Biochemist: How does this 74-residue minibinder sit on its target, a Lactococcus prophage protein or possibly one domain of it?

Target: MGRQELLEYLLREIEKCGFEIFAVDILPIPAAVNVDKKLMIYNFKEASPFEIAHELIHILNKDNHRGEYFDAINPQEVRANHEALLLLWEIFEANGGTYEYFNVFVDTTDAPFELAYSIISKEYSEMHDYIVDYISYFNVLESVNIYTRIAS

Starting binder: IQPVVQTIKLLGGRSRDAVLYMLRYLAREVNDEEVIDILRKYIDVAEESDDMDKVVDDAYDEMVELQERREREQ

Predicted starting complex, target first:
Amino acid sequence: MGRQELLEYLLREIEKCGFEIFAVDILPIPAAVNVDKKLMIYNFKEASPFEIAHELIHILNKDNHRGEYFDAINPQEVRANHEALLLLWEIFEANGGTYEYFNVFVDTTDAPFELAYSIISKEYSEMHDYIVDYISYFNVLESVNIYTRIAS
Amino acid sequence: IQPVVQTIKLLGGRSRDAVLYMLRYLAREVNDEEVIDILRKYIDVAEESDDMDKVVDDAYDEMVELQERREREQ
């Protein structure tokens, strides 16, 4: 499933929840939802499948806006990111995706790479070892084995 | 105009700071003097009002009236 097909799938799921959806090109954030008004707005130039899935999670959990909407470290926002990744990964697997295609998953969804690795490796213990190997590729010699020292 | 109308509706139930942030953003980004005039009016109201839901509802209604007037003139 390509990026555009995934976007359209997610938007249809939001519509099934009874939401009106508006695509705009003037919005300071990629997407936003008002659960009480059953309204969803997204910037069609900026919003990724990850960001649309994030809003769908708020809809499914019936998260009312509680305080500052633009507070990204809000626990509800952190949970929504986590659940959005799990939802997108489930869709990816249902369409024949496997861990071998993890980079395709990240590229298709535009999910934050480190967050996606953290969450998916928790579901699959083999990915933990893979993350350690990635970090080793980026370290200089004096940083070699930092995880071996910590994990030992 | 339609993006502005829906963005104002989105603000229902949000704090003064969130309402002001969005209205100021739209006033900077929109290239439409009638829309900007409405936005500036409601920025001023929002800074002093105790009832953000009324501010949002009134701004929405005025913007819809502008939109409907323009559609009749086409």

Structural biologist: Every structure and outcome here is computed rather than measured. On the binder's first helix, Pro3, Gln6 and Lys9 lie against target Val24, Phe22, Lys37 and Leu39, while binder Leu10 nestles among target Ala32, Val33, Asn34 and Ile41. The following loop hydrogen-bonds to target Val33, Asn34 and Glu68. The second helix covers target Ile26, Leu27, Pro28 and Phe70.

Biochemist: Would you expect the binder swap p.Asp17Asn to help it engage the target?

Structural biologist: Yes, it should help. Asp17, on the binder's second helix, only grazes target Glu68, whereas asparagine settles against it. Removing a negative charge beside a glutamate plausibly eases repulsion with little change in size. This becomes the running best.

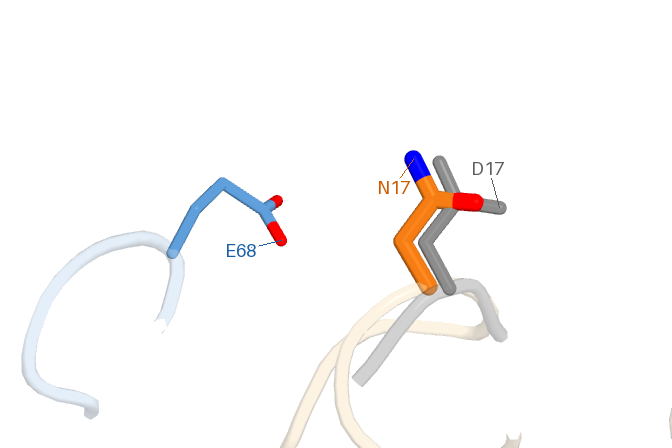
The p.Asp17Asn swap beside target Glu68, with the old side chain gray, the new one orange and target residues blue. Only one of the repeated predictions is pictured each time, with dashes for its possible hydrogen bonds; only those that persist from model to model count as bonds in the text.

Biochemist: Could the next step, p.Arg14Tyr + p.Met22Thr + p.Ala59Gly, cost the binder some grip?

Structural biologist: No, the predicted grip tightens greatly. In the binder's loop, Tyr14 keeps arginine's hydrogen bond to the target Val33 backbone and adds packing against target His65, Gly67 and Tyr69. Binder Thr22 retains methionine's contact with target Pro28 and hydrogen-bonds to target Tyr69. Binder position 59, on the fourth helix, makes no lasting contact either way. Backbone hydrogen bonds to target Lys37 and His65 also appear. No single swap can take the credit, and all three carry forward.

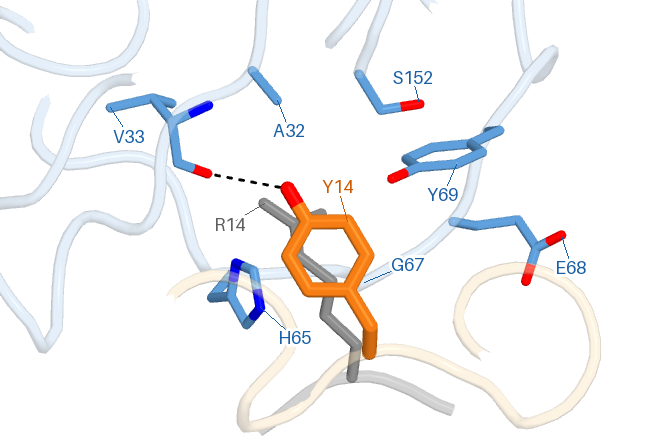
The p.Arg14Tyr swap among target Val33, His65, Gly67 and Tyr69.

Biochemist: Is p.Leu10Trp predicted to bind more tightly than the running best?

Structural biologist: No, modelled binding is weaker. Tryptophan reaches target Tyr69 but gives up leucine's packing against target Val33 and Asn34. Hydrogen bonds from binder Lys9, Gly12 and Tyr14 go too. Despite some new packing elsewhere, the bulky ring seems to unsettle a close fit, so leucine stays.

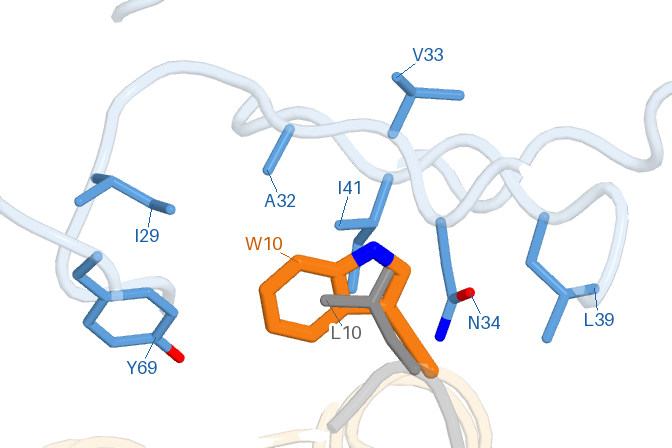
The p.Leu10Trp swap among target Ala32, Val33, Leu39, Ile41 and Tyr69.

Biochemist: For p.Tyr25Phe, what is the direction of any predicted change?

Structural biologist: There is essentially no change in computed binding. From the binder's second helix, either ring lies across target Ile26, Leu27 and Pro28. The hydroxyl appears dispensable on this nonpolar patch, but removing it brings no clear gain, so the running best keeps tyrosine.

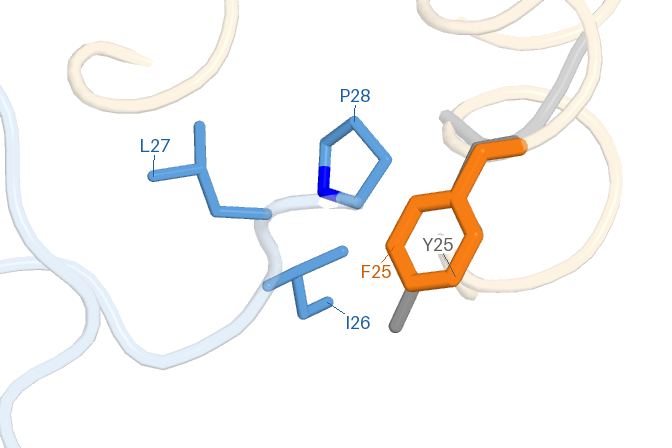
The p.Tyr25Phe swap against target Ile26, Leu27 and Pro28.

Biochemist: Would leaving p.Gly13Gln off the panel mean missing a better binder?

Structural biologist: No, predicted binding declines. Glycine only brushes target His65 and Gly67, while glutamine touches and hydrogen-bonds to target Asp36. However, binder Gly12 and Tyr14 lose their hold on target His65. Glycine allows backbone angles that other residues adopt less easily, which may matter more to this loop than a new hydrogen bond.

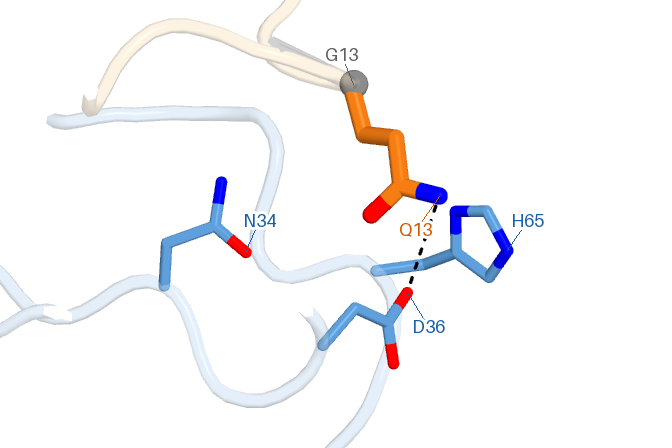
The p.Gly13Gln swap near target Asn34, Asp36 and His65.

Biochemist: Would p.Tyr14Gln help or hurt the interaction?

Structural biologist: It is predicted to hurt badly. The variant cannot be placed reliably on the target, so there are no new contacts to interpret. Losing the ring that lies against target His65, Gly67 and Tyr69 is a plausible cause.

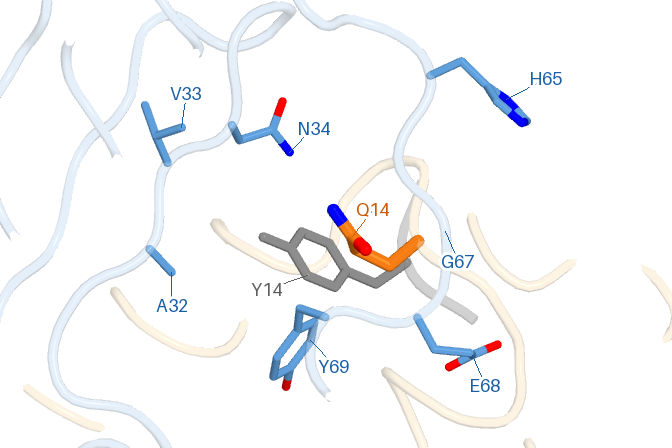
The p.Tyr14Gln swap with target Val33, His65, Gly67 and Tyr69.

Biochemist: Would you expect p.Tyr14Leu to help engagement?

Structural biologist: No, it should hinder engagement severely. Leucine still meets target Tyr69, but loses target His65 and Gly67 and the hydrogen bond to the target Val33 backbone. Hydrophobicity alone seems a poor substitute for a flat ring tipped with a hydroxyl.

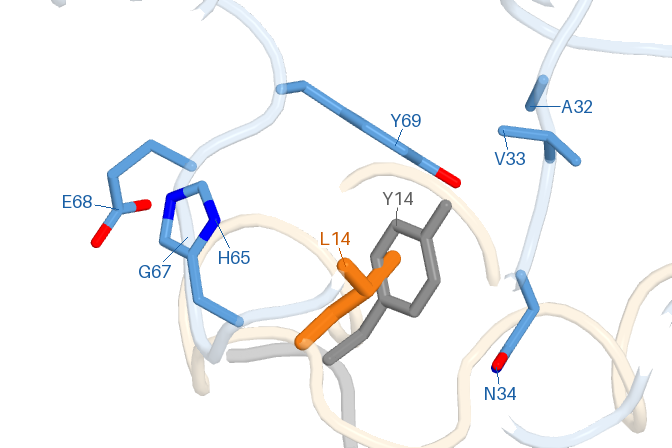
The p.Tyr14Leu swap with target Val33, His65, Gly67 and Tyr69.

Biochemist: Could p.Pro3Leu cost the binder some grip?

Structural biologist: Yes, the modelled grip loosens. Both residues rest on target Val24. Binder Leu10 stops packing against target Asn34, but the contacts offer little explanation otherwise. Proline's constrained backbone may suit the start of the first helix.

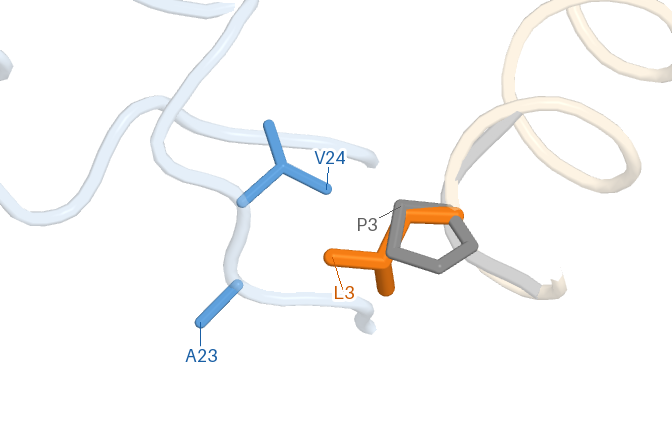
The p.Pro3Leu swap beside target Ala23 and Val24.

Biochemist: Should p.Asn17Glu be expected to bind more tightly than the running best?

Structural biologist: No, predicted binding is essentially unchanged. In the running best, asparagine now only skims target Glu68. Glutamate puts a like charge nearby without an evident penalty, so charge alone cannot explain the earlier gain from replacing aspartate; perhaps the longer side chain has more freedom to adjust. Binder Leu10 loses its packing on target Asn34 here too, suggesting that this loss need not be costly. Asparagine stays.

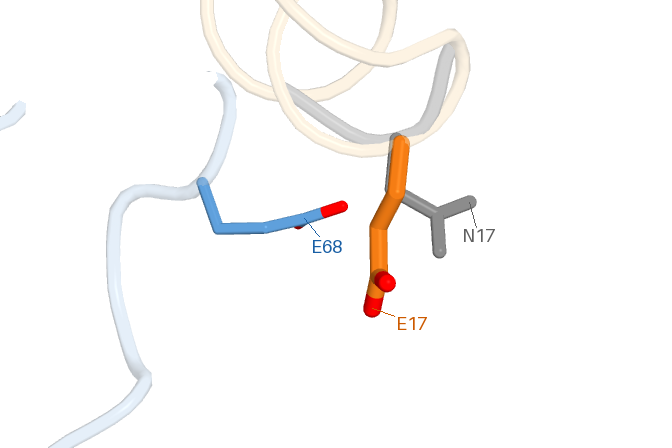
The p.Asn17Glu swap beside target Glu68.

Biochemist: Which way, if any, does predicted binding move with p.Ala18Leu?

Structural biologist: Downward: computed binding deteriorates. Alanine, on the binder's second helix, sits against target Tyr69. Leucine also reaches target Gly67 and Glu68, but binder Tyr14 loses its own contact with that glycine, and backbone hydrogen bonds to target Lys37 and His65 disappear. The extra bulk probably crowds its neighbours.

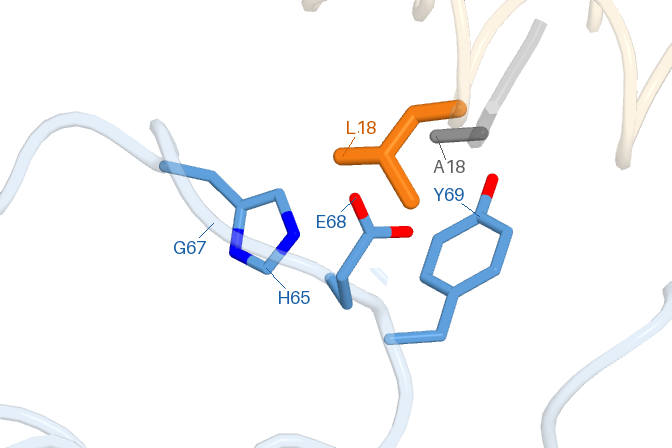
The p.Ala18Leu swap against target Gly67, Glu68 and Tyr69.

Biochemist: If I left out p.Tyr25Ile, would I miss a better binder?

Structural biologist: No, expected binding falls sharply. Isoleucine keeps target Pro28 but loses target Ile26 and Leu27, and the backbone bonds to target Lys37 and His65 vanish again. Since phenylalanine is tolerated, this patch seems to need a ring's breadth and reach, which a shorter, branched chain lacks.

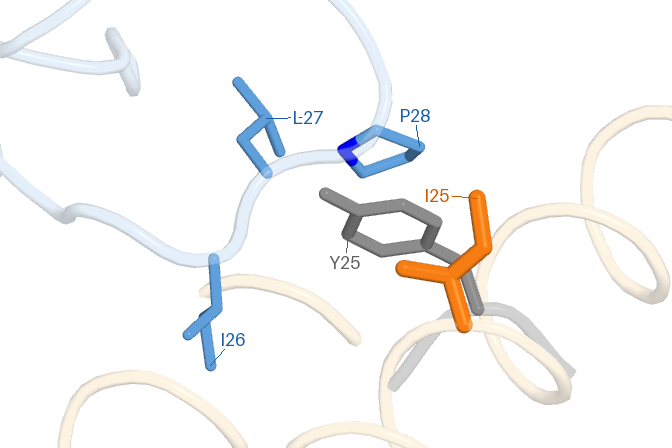
The p.Tyr25Ile swap with target Ile26, Leu27 and Pro28.

Biochemist: Would p.Ala18Pro help or hurt?

Structural biologist: Hurt, according to the prediction. Proline keeps target Tyr69 and adds target Glu68, yet those same backbone bonds are lost. It has no amide hydrogen and restricts the backbone, so it may shift the second helix and adjoining loop. Like leucine, it also takes more room than alanine.

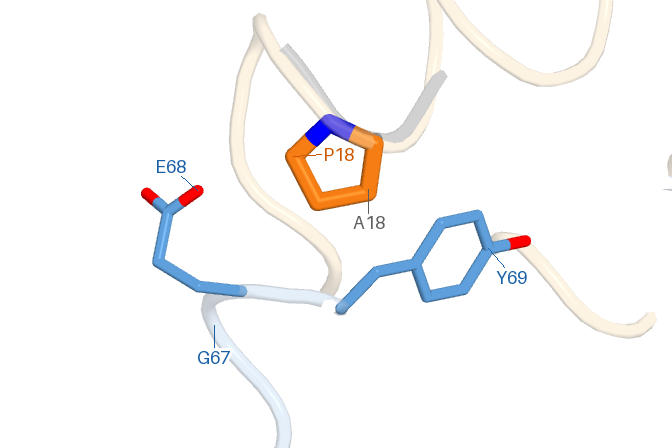
The p.Ala18Pro swap near target Gly67, Glu68 and Tyr69.

Biochemist: Would you expect p.Tyr21Glu to help the binder engage?

Structural biologist: No, it should hinder engagement. This second-helix tyrosine bridges two target loops, touching Pro28 in one and Tyr69 and Phe70 in the other. Glutamate hardly reaches target Tyr69, and the binder's loop loses target His65. A carboxylate is probably ill suited to this largely nonpolar cluster of rings.

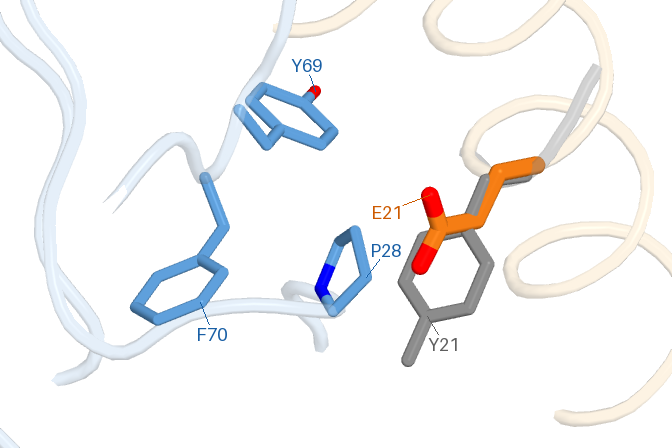
The p.Tyr21Glu swap with target Pro28, Tyr69 and Phe70.

Biochemist: Could p.Pro3Ile cost some grip on the target?

Structural biologist: Yes, the predicted grip loosens. As with leucine, contact with target Val24 remains and binder Leu10 no longer packs against target Asn34. The contacts leave the decline unexplained, though both swaps are consistent with a role for proline's shape.

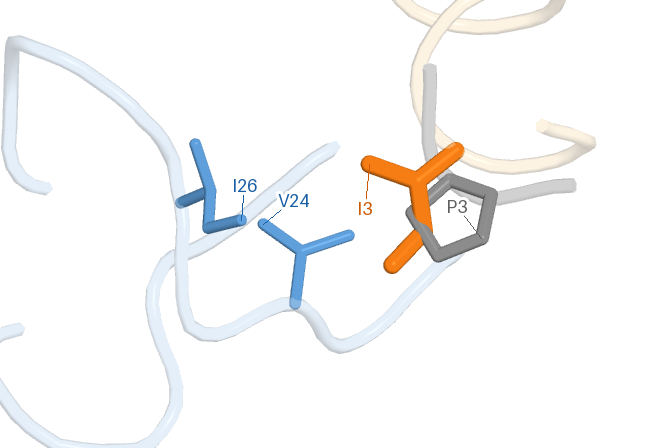
The p.Pro3Ile swap near target Val24 and Ile26.

Biochemist: Is p.Thr7Ile modelled to bind more tightly than the running best?

Structural biologist: Yes, predicted binding is tighter. Threonine, on the binder's first helix, only grazes target Leu27 and Ile41. Isoleucine packs against both and against target Ile26, which also gains binder Pro3 and Leu26 as partners while losing binder Glu29. Trading a hydroxyl for a larger hydrocarbon group likely fills a hydrophobic gap. This swap joins the running best.

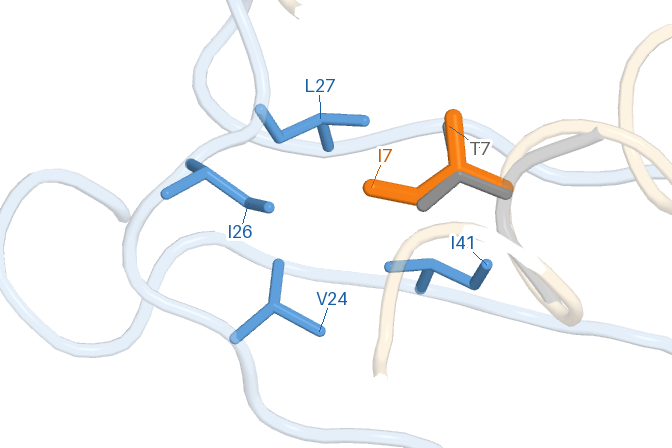
The p.Thr7Ile swap among target Val24, Ile26, Leu27 and Ile41.

Biochemist: For p.Ser15Phe, what is the direction of any change?

Structural biologist: Downward: modelled binding deteriorates. This loop serine hydrogen-bonds to target Glu68 and pairs backbone to backbone with target Gly67. Phenylalanine lies against target Arg66, Gly67 and Glu68 but makes neither bond, and binder Lys9 loses its bond to target Lys37. Added packing apparently cannot repay those polar interactions.

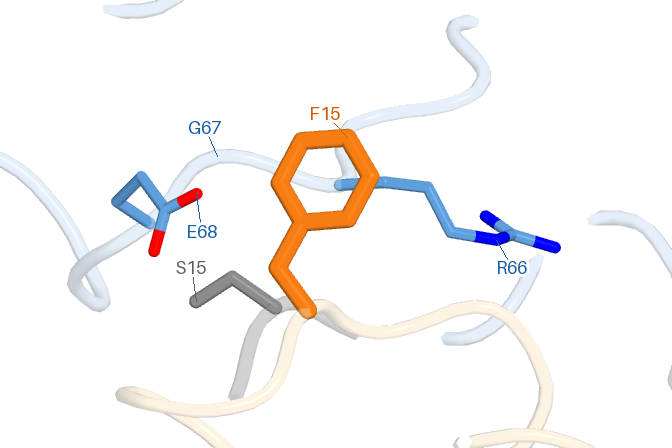
The p.Ser15Phe swap against target Arg66, Gly67 and Glu68.

Biochemist: Would omitting p.Tyr14Thr mean missing a better binder?

Structural biologist: No, computed binding declines. In the running best, tyrosine lies against target Gly67 and Tyr69 and bonds to the target Val33 backbone. Threonine merely brushes target His65 and Gly67. It has a hydroxyl too, but presumably holds it too close to its own backbone to span the gap.

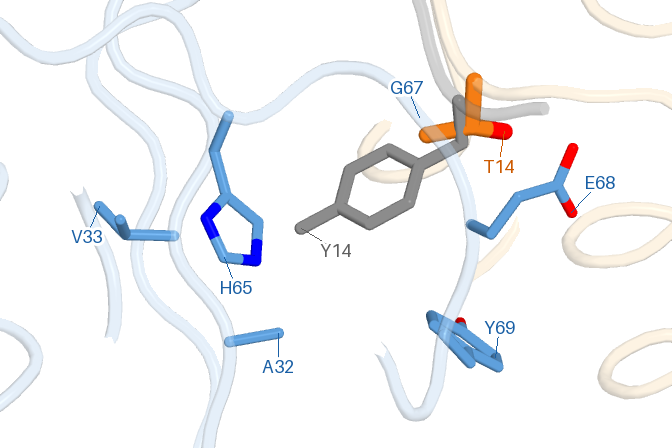
The p.Tyr14Thr swap with target Val33, His65, Gly67 and Tyr69.

Biochemist: Would p.Tyr14His help or hurt the interaction?

Structural biologist: It is expected to hurt. Histidine keeps target Gly67 but loses target Tyr69 and the bond to target Val33, while binder Leu10 stops packing against target Asn34 and Leu39. A smaller polar ring seems to lack tyrosine's reach, so the running best stands.

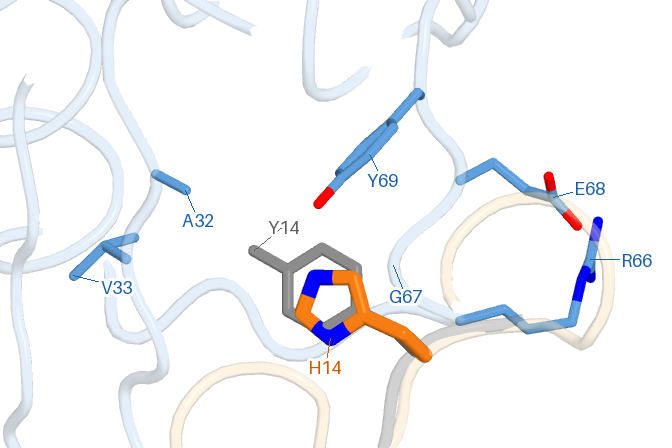
The p.Tyr14His swap with target Val33, Gly67 and Tyr69.

Biochemist: Which design comes out best overall?

Structural biologist: The one carrying p.Thr7Ile + p.Arg14Tyr + p.Asp17Asn + p.Met22Thr + p.Ala59Gly. It is predicted to bind far better than the start, with a confidently modelled interface.

Final binder: IQPVVQIIKLLGGYSRNAVLYTLRYLAREVNDEEVIDILRKYIDVAEESDDMDKVVDDGYDEMVELQERREREQ

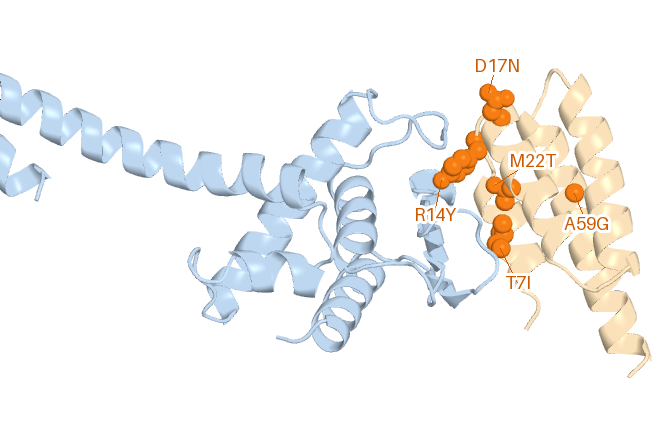
The whole final complex, target pale blue and binder pale orange, with side chains that differ from the start as orange spheres.

Biochemist: So what does this target want from a binder?

Structural biologist: The predictions favor closely fitted hydrophobic side chains on the binder's first helix: Ile7 against target Ile26, Leu27 and Ile41, and leucine rather than tryptophan at position 10, against the target's strands. Proline is preferred at binder position 3, for less clear reasons.

In the binder's loop, they favor flexible Gly13, hydrogen-bonding Ser15 and especially Tyr14, which combines ring packing with a bond to the target Val33 backbone. Glutamine, leucine, threonine and histidine all fall short of that tyrosine.

On the binder's second helix, they favor a small Ala18, Tyr21 between the target's loops, and tyrosine or phenylalanine at position 25. Asparagine or glutamate serves at position 17. Binder Thr22 offers a hydrogen bond to target Tyr69, though its separate contribution is unknown, as is that of binder Gly59.

They disfavor stripping the interface of its aromatic rings, or adding bulk that gains local contacts at the expense of hydrogen bonds to the target's backbone.